# Mutating an antibody Fv against DicC

The target was DicC, a DNA-binding transcriptional regulator from Enterobacterales. The site covered a largely charged helix face with a leucine in it, plus the loop and short helix that follow.

Target sequence: MHKTDVLEFFKGTSKTAIALGVSHSAVCQWGHIIPEKQALKAEKITEGKLKYDPSDYQKPTAPAA

Starting Fv: VH: QVQLVQSGAEVKKPGASVKVSCKASGYPITEHFVHWVRQAPGQGLEWMGWISARLDLANYAQKVQGRVTMTADTSTSTAYMDLRSLRSDDTAVYYCARLDPLTGDGVWGQGTTVTVSS VL: DIVMTQTPLSLSVTPGQPASISCKSSQSLLFKNGKDRLYWYLQKPGQPPQLLIYEASNRASGVPDRFSGSGSGTDFTLKISRVEAEDVGIYYCMQQSSTSSTFGQGTKVEIK

Computed backbone of the complex, before any changes:
């Protein structure tokens, strides 16, 4: 989940922090992709308007044998 | 080999609870979500929720919200589904599954029959 | 929760004839990478579900080419070009999001 999409949806860093129950400092420190637990929470509270994409958080693995 | 092995069949009365276990082998249980899916006799598949041991987070289907708790014990590599206030319409085969989030393919447990009868 | 709706719920098909199953989702399953998180499963009697189609249109390994998936967004179709006796069972569409991995009601396919 891209930080820019999250900030745009909630309309800023402070409102994002309130919505997700984290500190303003935590939101400021996020990289381009937000933490996985926060992405899962964001999809739930936005009822799917922000989408958790597992490919943002997955390490490449071999197919199951 | 990746494998999910579930606890044995259970017979319960209405109002009781059931706790089904799902032991994972061949991978760390922290690497994947564990999904729970049930199937009533002659009915379709019903998703109940998932647990992530890595994230210490669970999410439940609305129909069972408030009656279910999903947990994981990483030391024993075992996931649990605890369903409370059982009703006759909770009679089903309960599956645990590891689903690949990108392909939907996964490993399914053998199923646990839970019968709720008066 | 994303609701998955299958039609029909039951099919009775003459061997060698085509079958078509519709799946509709309450929300778009299309991701930014252009792929739909929509899957088709077959459950044969007494077995766990088996994957047929992933990402709406890709056949899983070992799945015969008589199975094809199509659609995008909210509307999806599974087609069997010629139904064989081994295709009997219940077909499910499934979506996979962070909040759920929900199934359609299932479509029972029988041979006449």
């Amino acid at each position: 989940m891209h930080k820019t999409d999250v900030l745009e949806f909630f309309k800023g860093t402070s409102k994002t922090a309130i919505a997700l129950g984290v500190s303003h400092s935590a939101v400021c420190q996020w990289g381009h992709i937000i933490p996985e637990k926060q992405a899962l929470k964001a999809e739930k509270i936005t009822e799917g308007k922000l989408k958790y994409d597992p490919s943002d958080y997955q390490k490449p693995t071999a197919p199951a044998a | 080999q990746v494998q999910l092995v579930q606890s044995g069949a259970e017979v319960k009365k209405p109002g009781a609870s059931v706790k089904v276990s799902c032991k994972a082998s061949g991978y760390p249980i922290t690497e994947h979500f564990v999904h729970w899916v049930r199937q009533a006799p002659g009915q379709g598949l019903e998703w109940m929720g998932w647990i992530s041991a890595r994230l210490d987070l669970a999410n439940y289907a609305q129909k069972v919200q408030g009656r279910v708790t999903m947990t994981a014990d990483t030391s024993t590599s075992t996931a649990y589904m605890d369903l409370r206030s059982l009703r006759s319409d909770d009679t089903a085969v309960y599956y645990c599954a590891r689903l690949d989030p990108l392909t939907g393919d996964g490993v399914w447990g053998q199923g646990t029959t839970v019968t709720v009868s008066s | 929760d994303i609701v998955m709706t299958q039609t029909p719920l039951s099919l009775s098909v003459t061997p060698g004839q085509p079958a078509s199953i519709s799946c509709k989702s309450s929300q778009s399953l299309l991701f930014k990478n252009g792929k739909d998180r929509l899957y088709w499963y077959l459950q044969k009697p007494g077995q766990p579900p088996q994957l047929l189609i992933y990402e709406a249109s890709n056949r899983a390994s070992g799945v015969p080419d008589r199975f094809s998936g199509s659609g995008s967004g909210t509307d999806f179709t599974l087609k069997i070009s010629r139904v064989e006796a081994e295709d009997v069972g219940i077909y499910y569409c499934m979506q996979q999001s962070s909040t759920s991995s929900t199934f359609g009601q299932g479509t029972k396919v029988e041979i006449k």

Every structure and binding outcome here came from computation, with nothing measured. Numbering is sequential along each chain. Binder residues are marked VH or VL, and unmarked residues belong to DicC.

## Trial 1

Three VL mutations came together: phenylalanine 31 to tyrosine, serine 98 to threonine and threonine 99 to isoleucine. The originals touched Asp53, Glu43/Tyr52 and Glu43/Lys44, respectively. Predicted binding was about the same, so the starting design stayed. Added contacts with Lys51, Leu40 and Glu47 brought no net benefit.

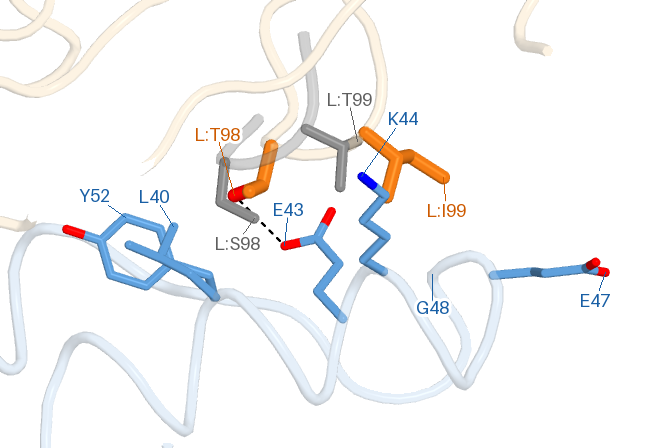
VL serine 98 to threonine and threonine 99 to isoleucine near Leu40, Glu43, Lys44 and Tyr52, with old side chains gray, new ones orange and target residues blue. Throughout, dashed lines are the polar contacts of just the one model drawn; a bond that most other predictions lack is treated as absent in the text.

## Trial 2

VL leucine 30, which had no consistent target contact, was changed to asparagine. The calculation favored this, and it was carried forward. The asparagine only grazed Lys51, but VL Lys32 moved its salt bridge from Asp5 to Asp53, while VH Leu102 left Ser55. The benefit may have been indirect, through how CDR-L1 sat.

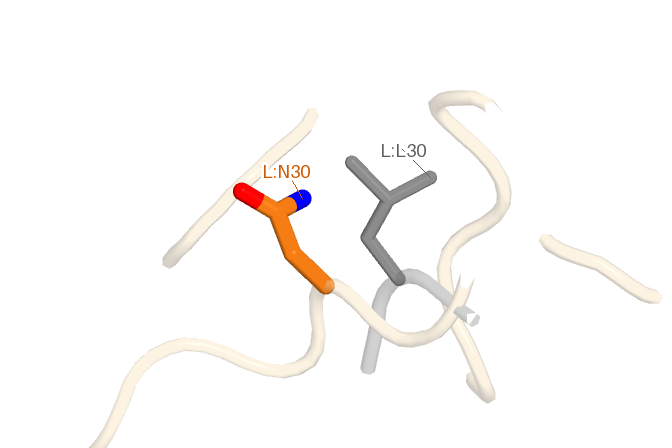
VL leucine 30 to asparagine, with no target residue near enough to draw.

## Trial 3

VH leucine 57, resting against Lys37 and Leu40, was changed to glutamine. Predicted binding was weaker than for the best design so far. The Fv docked differently, with the glutamine hydrogen-bonded to the Phe9 backbone. A polar amide was probably a poor cover for the original nonpolar patch.

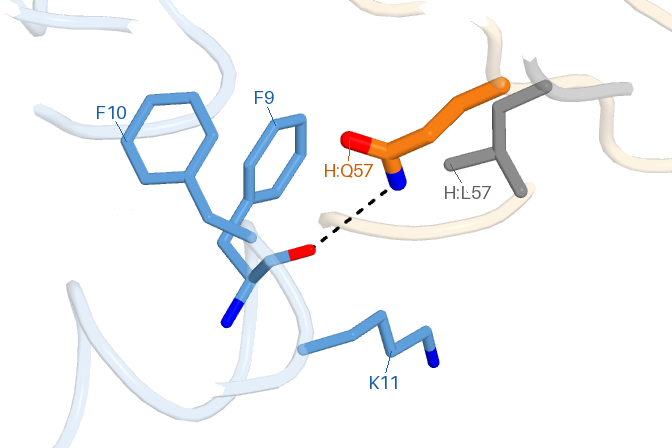
VH leucine 57 to glutamine near Phe9, Phe10 and Lys11, with the old binder overlaid on the new pose.

## Trial 4

VH leucine 102 to tryptophan was paired with VL phenylalanine 31 to glutamine. The leucine had touched Pro54 and Gln58, the phenylalanine Lys51 and Asp53. The calculation disfavored the pair. Tryptophan reached Lys59 and Pro60 and hydrogen-bonded to Ser55, but glutamine only brushed Lys51, and VL Lys32 returned to Asp5. The CDR-L1 losses may have outweighed the extra reach.

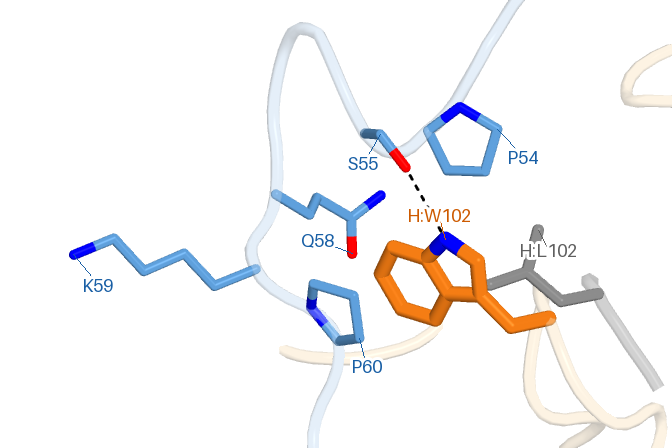
VH leucine 102 to tryptophan near Pro54, Ser55, Gln58, Lys59 and Pro60.

## Trial 5

In VH, tryptophan 50 went to phenylalanine, leucine 55 to glutamate and proline 101 to threonine. They had contacted Leu40, Glu36/Lys37 and Pro54, respectively. The set was predicted to destabilize the complex severely, and no reliable pose emerged. Lost nonpolar surface or repulsion from Glu36 could have contributed.

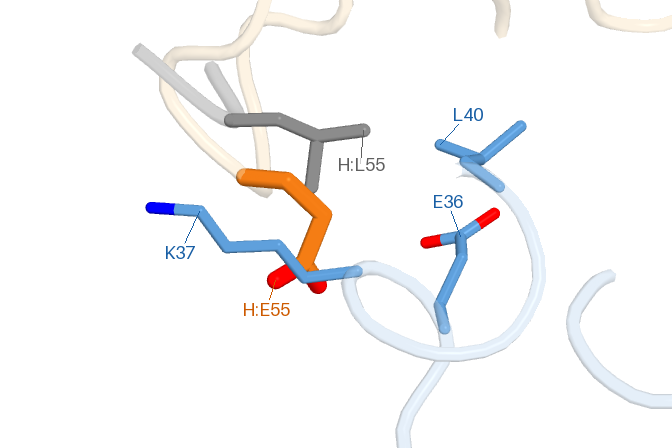
VH leucine 55 to glutamate near Glu36, Lys37 and Leu40.

## Trial 6

VH phenylalanine 33, which lay against Leu40 from CDR-H1, was changed to valine. Predicted binding was far weaker. Valine made no lasting target contact, and gains elsewhere did not compensate. Being hydrophobic was apparently insufficient without the ring's reach.

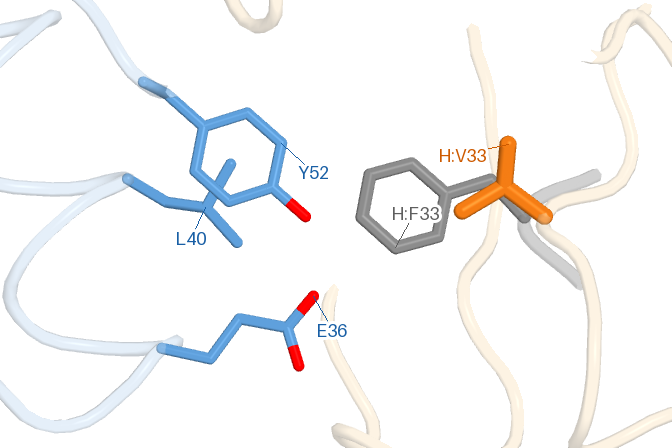
VH phenylalanine 33 to valine near Glu36, Leu40 and Tyr52.

## Trial 7

In VL, asparagine 30 went to glutamine and arginine 37 to leucine. They had lightly touched Lys51 and Tyr52/Pro54, respectively. The calculation disfavored the variant. Leucine met Lys51 and glutamine held no contact, while the pose shifted, separating VH Phe33 from Leu40 and VL Lys32 from Asp53. Those losses were a plausible cause.

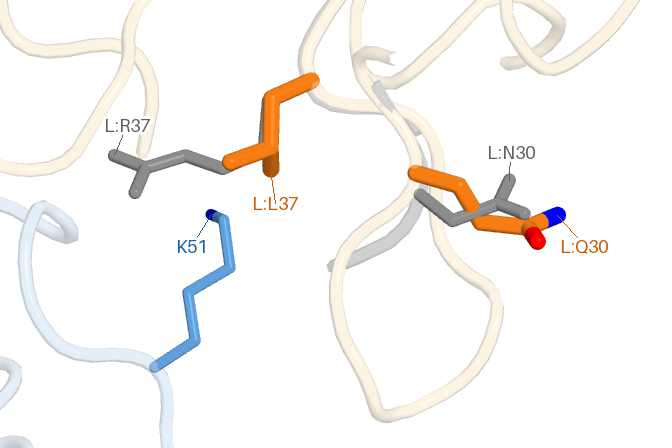
VL arginine 37 to leucine and asparagine 30 to glutamine near Lys51, with the old binder overlaid on the new pose.

## Trial 8

VH alanine 58 to threonine joined VL serine 98 to glycine and VL threonine 99 to isoleucine. The alanine had no regular partner, the serine contacted Glu43 and Tyr52, and the threonine Glu43 and Lys44. The set was predicted to stabilize the complex and gave the new best design so far.

VL Ile99 covered Leu40, Glu43, Lys44 and Tyr52, while the glycine made little contact. Backbone hydrogen bonds linked VL Ile99 to Glu43, VL Ser97 to Lys51 and VH Thr58 to Lys44, which lost its bond to VH Asn59. The same isoleucine appeared in trial 1 without a net gain, so its neighbors probably mattered.

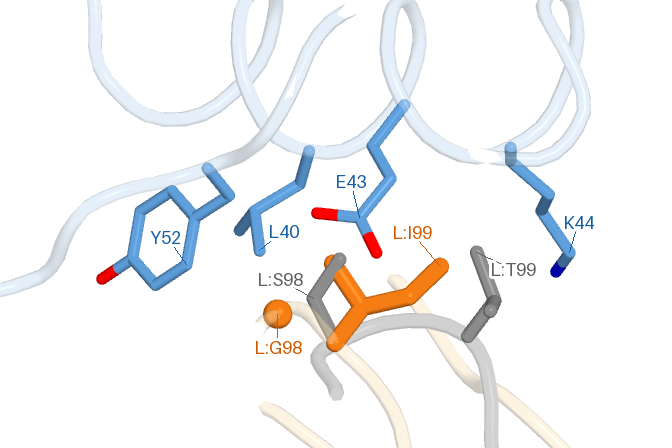
VL threonine 99 to isoleucine and serine 98 to glycine near Leu40, Glu43, Lys44 and Tyr52.

## Trial 9

VH leucine 55 went to isoleucine, VH leucine 102 to arginine and VL glycine 98 to lysine. The leucines had contacted Glu36/Lys37 and Pro54/Ser55/Gln58, and the glycine had skimmed Glu43 and Tyr52. Predicted binding was much weaker.

Isoleucine kept its partners and arginine added hydrogen bonds to the target backbone, but lysine scarcely reached Glu43 and Glu47. The pose shifted, parting VH Leu57 from Lys37 and breaking the backbone bonds to Lys44 and Lys51. The longer side chains may have displaced the Fv.

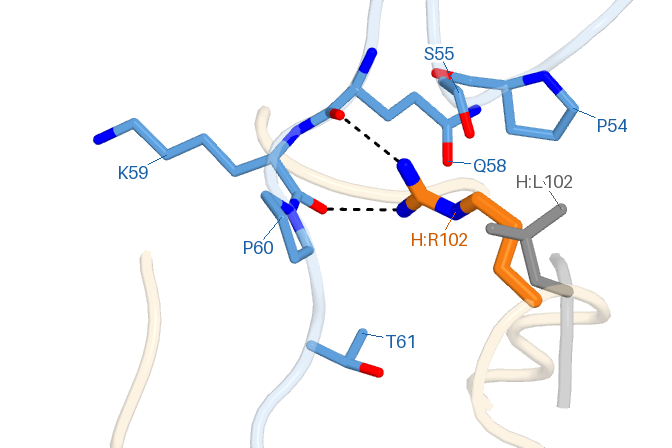
VH leucine 102 to arginine near Pro54, Ser55, Gln58 and Lys59, with the old binder overlaid on the new pose.

## Trial 10

VL serine 97, which had a backbone hydrogen bond to Lys51, was changed to tyrosine. Predicted binding was essentially unchanged, and the mutation was not kept. Packing against Lys51 replaced the bond, apparently an even trade.

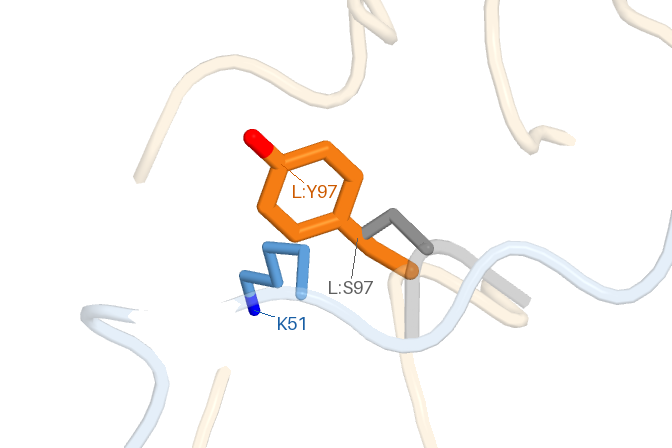
VL serine 97 to tyrosine beside Lys51.

## Trial 11

This trial combined VH tryptophan 50 to serine, VH proline 101 to threonine and VL asparagine 33 to leucine. The originals touched Leu40, Pro54 and, faintly, Ser55. The calculation strongly disfavored the set. Serine and leucine held no contacts, and threonine only grazed Pro54. In the shifted pose, VL Arg37 gained a salt bridge to Glu43, but backbone bonds to Glu43, Lys44 and Lys51 disappeared. Uncovering Leu40 was likely part of the cost.

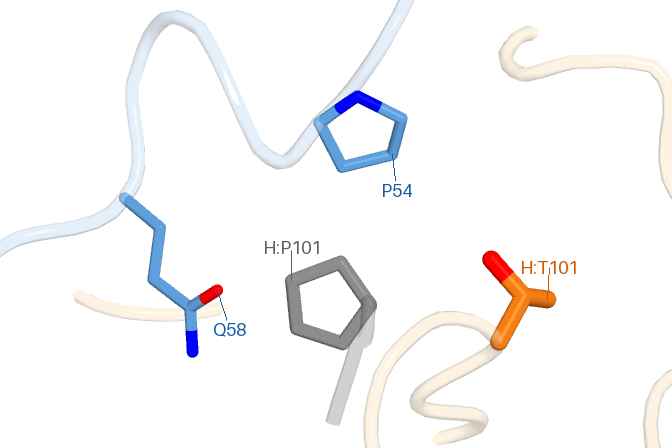
VH proline 101 to threonine near Pro54 and Gln58.

## Trial 12

VH phenylalanine 33 went to tyrosine, VL asparagine 33 to arginine and VL isoleucine 99 to threonine. The phenylalanine and isoleucine had shared Leu40, while the asparagine brushed Ser55. The changes were predicted to destabilize the complex. Tyrosine hydrogen-bonded to Tyr52 and threonine to Glu43, while arginine stayed peripheral. None covered Leu40, suggesting that polar bonds were a poor exchange for burying it.

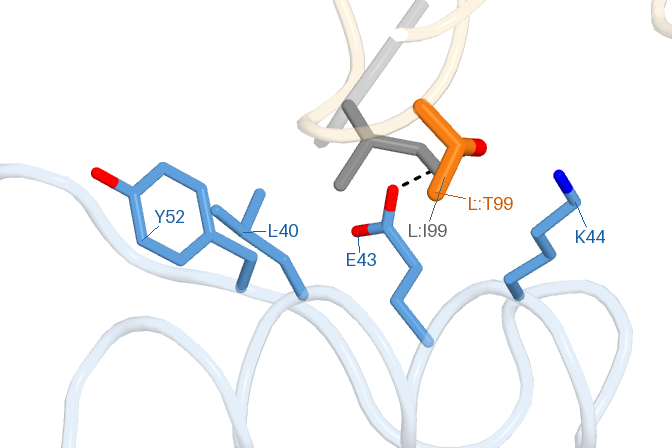
VL isoleucine 99 to threonine near Leu40, Glu43, Lys44 and Tyr52.

## Trial 13

VH proline 101 to aspartate came with VL phenylalanine 31 to tyrosine. The old residues lay against Pro54 and Asp53, respectively. Predicted binding weakened. Tyrosine kept the Asp53 contact, but aspartate lost Pro54, and the backbone bond to Lys51 went too. Replacing a rigid nonpolar ring with a charge seemed the likelier cause, though it was not tested alone.

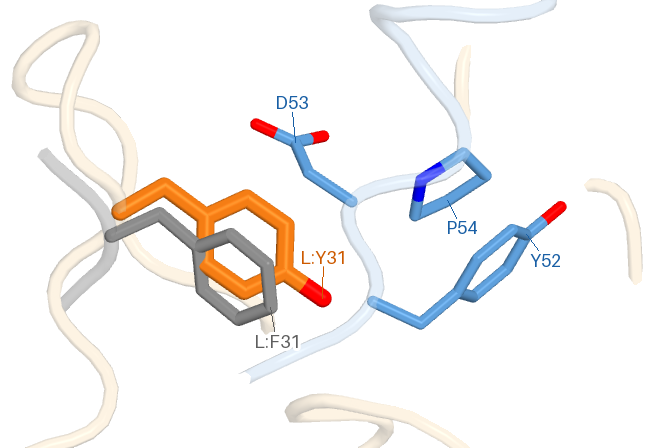
VL phenylalanine 31 to tyrosine near Tyr52, Asp53 and Pro54.

## Trial 14

In VL, arginine 37 went to tyrosine, serine 97 to phenylalanine and isoleucine 99 to valine. By now the arginine had a salt bridge to Asp53 and touched Pro54, the serine bonded to Lys51, and the isoleucine covered the Leu40 patch. Predicted binding was far weaker. With no dependable pose, the contacts could not explain why.

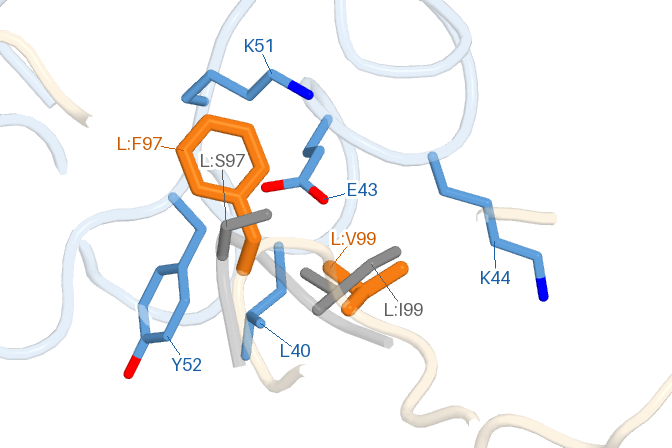
VL isoleucine 99 to valine and serine 97 to phenylalanine near Leu40, Glu43, Lys44, Lys51 and Tyr52.

## Trial 15

VH tryptophan 50 went to glycine, VH arginine 54 to serine and VL isoleucine 99 to asparagine. The tryptophan and isoleucine had both met Leu40, and the arginine formed a salt bridge with Glu36. The calculation heavily disfavored this variant and could not place it with confidence. Removing both hydrophobic cover and a charge pair probably left too little anchorage.

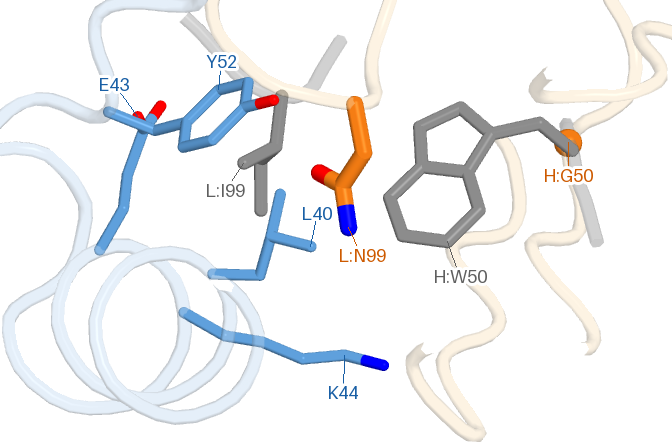
VL isoleucine 99 to asparagine and VH tryptophan 50 to glycine near Leu40, Glu43, Lys44 and Tyr52, with the variant overlaid on the earlier pose.

## Trial 16

In VL, serine 97 went to tyrosine and glycine 98 to serine. The former had bonded to Lys51, and the latter had skimmed Glu43 and Tyr52. Predicted binding was stronger, and both were kept.

VL Tyr97 now lay against Lys51 while retaining the backbone hydrogen bond. VH Asp56 gained a backbone bond to Lys37, and VH Thr58 lost its bond to Lys44. VL Ser98 hardly touched the target, but since tyrosine alone was neutral in trial 10, the serine may have helped by shaping CDR-L3.

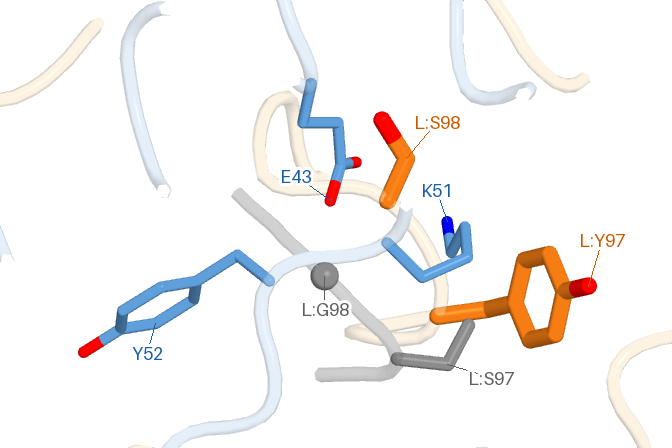
VL serine 97 to tyrosine and glycine 98 to serine near Glu43, Lys51 and Tyr52.

## The final design

Trial 16 gave the best design overall, with a confidently modelled interface and far stronger predicted binding than the start. It carried VH alanine 58 to threonine and, in VL, leucine 30 to asparagine, serine 97 to tyrosine and threonine 99 to isoleucine.

Final Fv: VH: QVQLVQSGAEVKKPGASVKVSCKASGYPITEHFVHWVRQAPGQGLEWMGWISARLDLTNYAQKVQGRVTMTADTSTSTAYMDLRSLRSDDTAVYYCARLDPLTGDGVWGQGTTVTVSS VL: DIVMTQTPLSLSVTPGQPASISCKSSQSLNFKNGKDRLYWYLQKPGQPPQLLIYEASNRASGVPDRFSGSGSGTDFTLKISRVEAEDVGIYYCMQQYSISSTFGQGTKVEIK

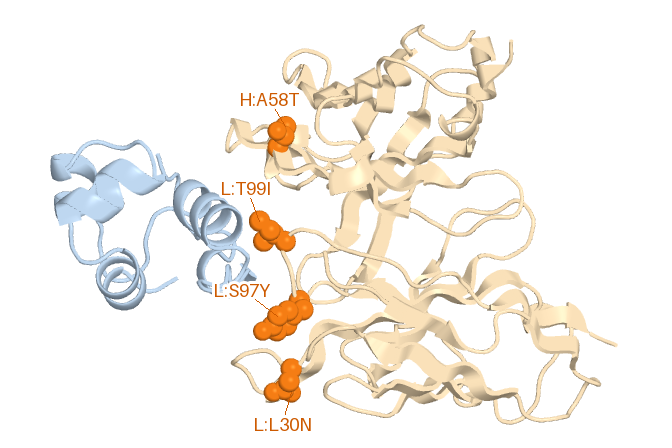
The final complex, with DicC pale blue, the Fv pale orange and side chains that differ from the start as orange spheres.

## What DicC wants from a binder

The predictions favored hydrophobic cover around Leu40: aromatic rings at VH 33 and 50, leucine at VH 57 and isoleucine at VL 99. Single mutations supported VH Phe33 and VH Leu57, while the other two rested on combined changes.

Around that core, the favored design placed VH Leu55 along Glu36 and Lys37, VH Pro101 and VH Leu102 on Pro54, and the rings of VL Phe31 and VL Tyr97 against Lys51. Positive VH Arg54 and VL Lys32 faced Glu36 and Asp53. Small polar residues at VL 30 and 98 appeared to help indirectly.

The calculations argued against shrinking the Leu40 contacts or making them polar, and against combinations that put charges at VH 55, 101 or 102, or VL 98. Extra contacts at the rim did not rescue predicted binding when established ones were lost.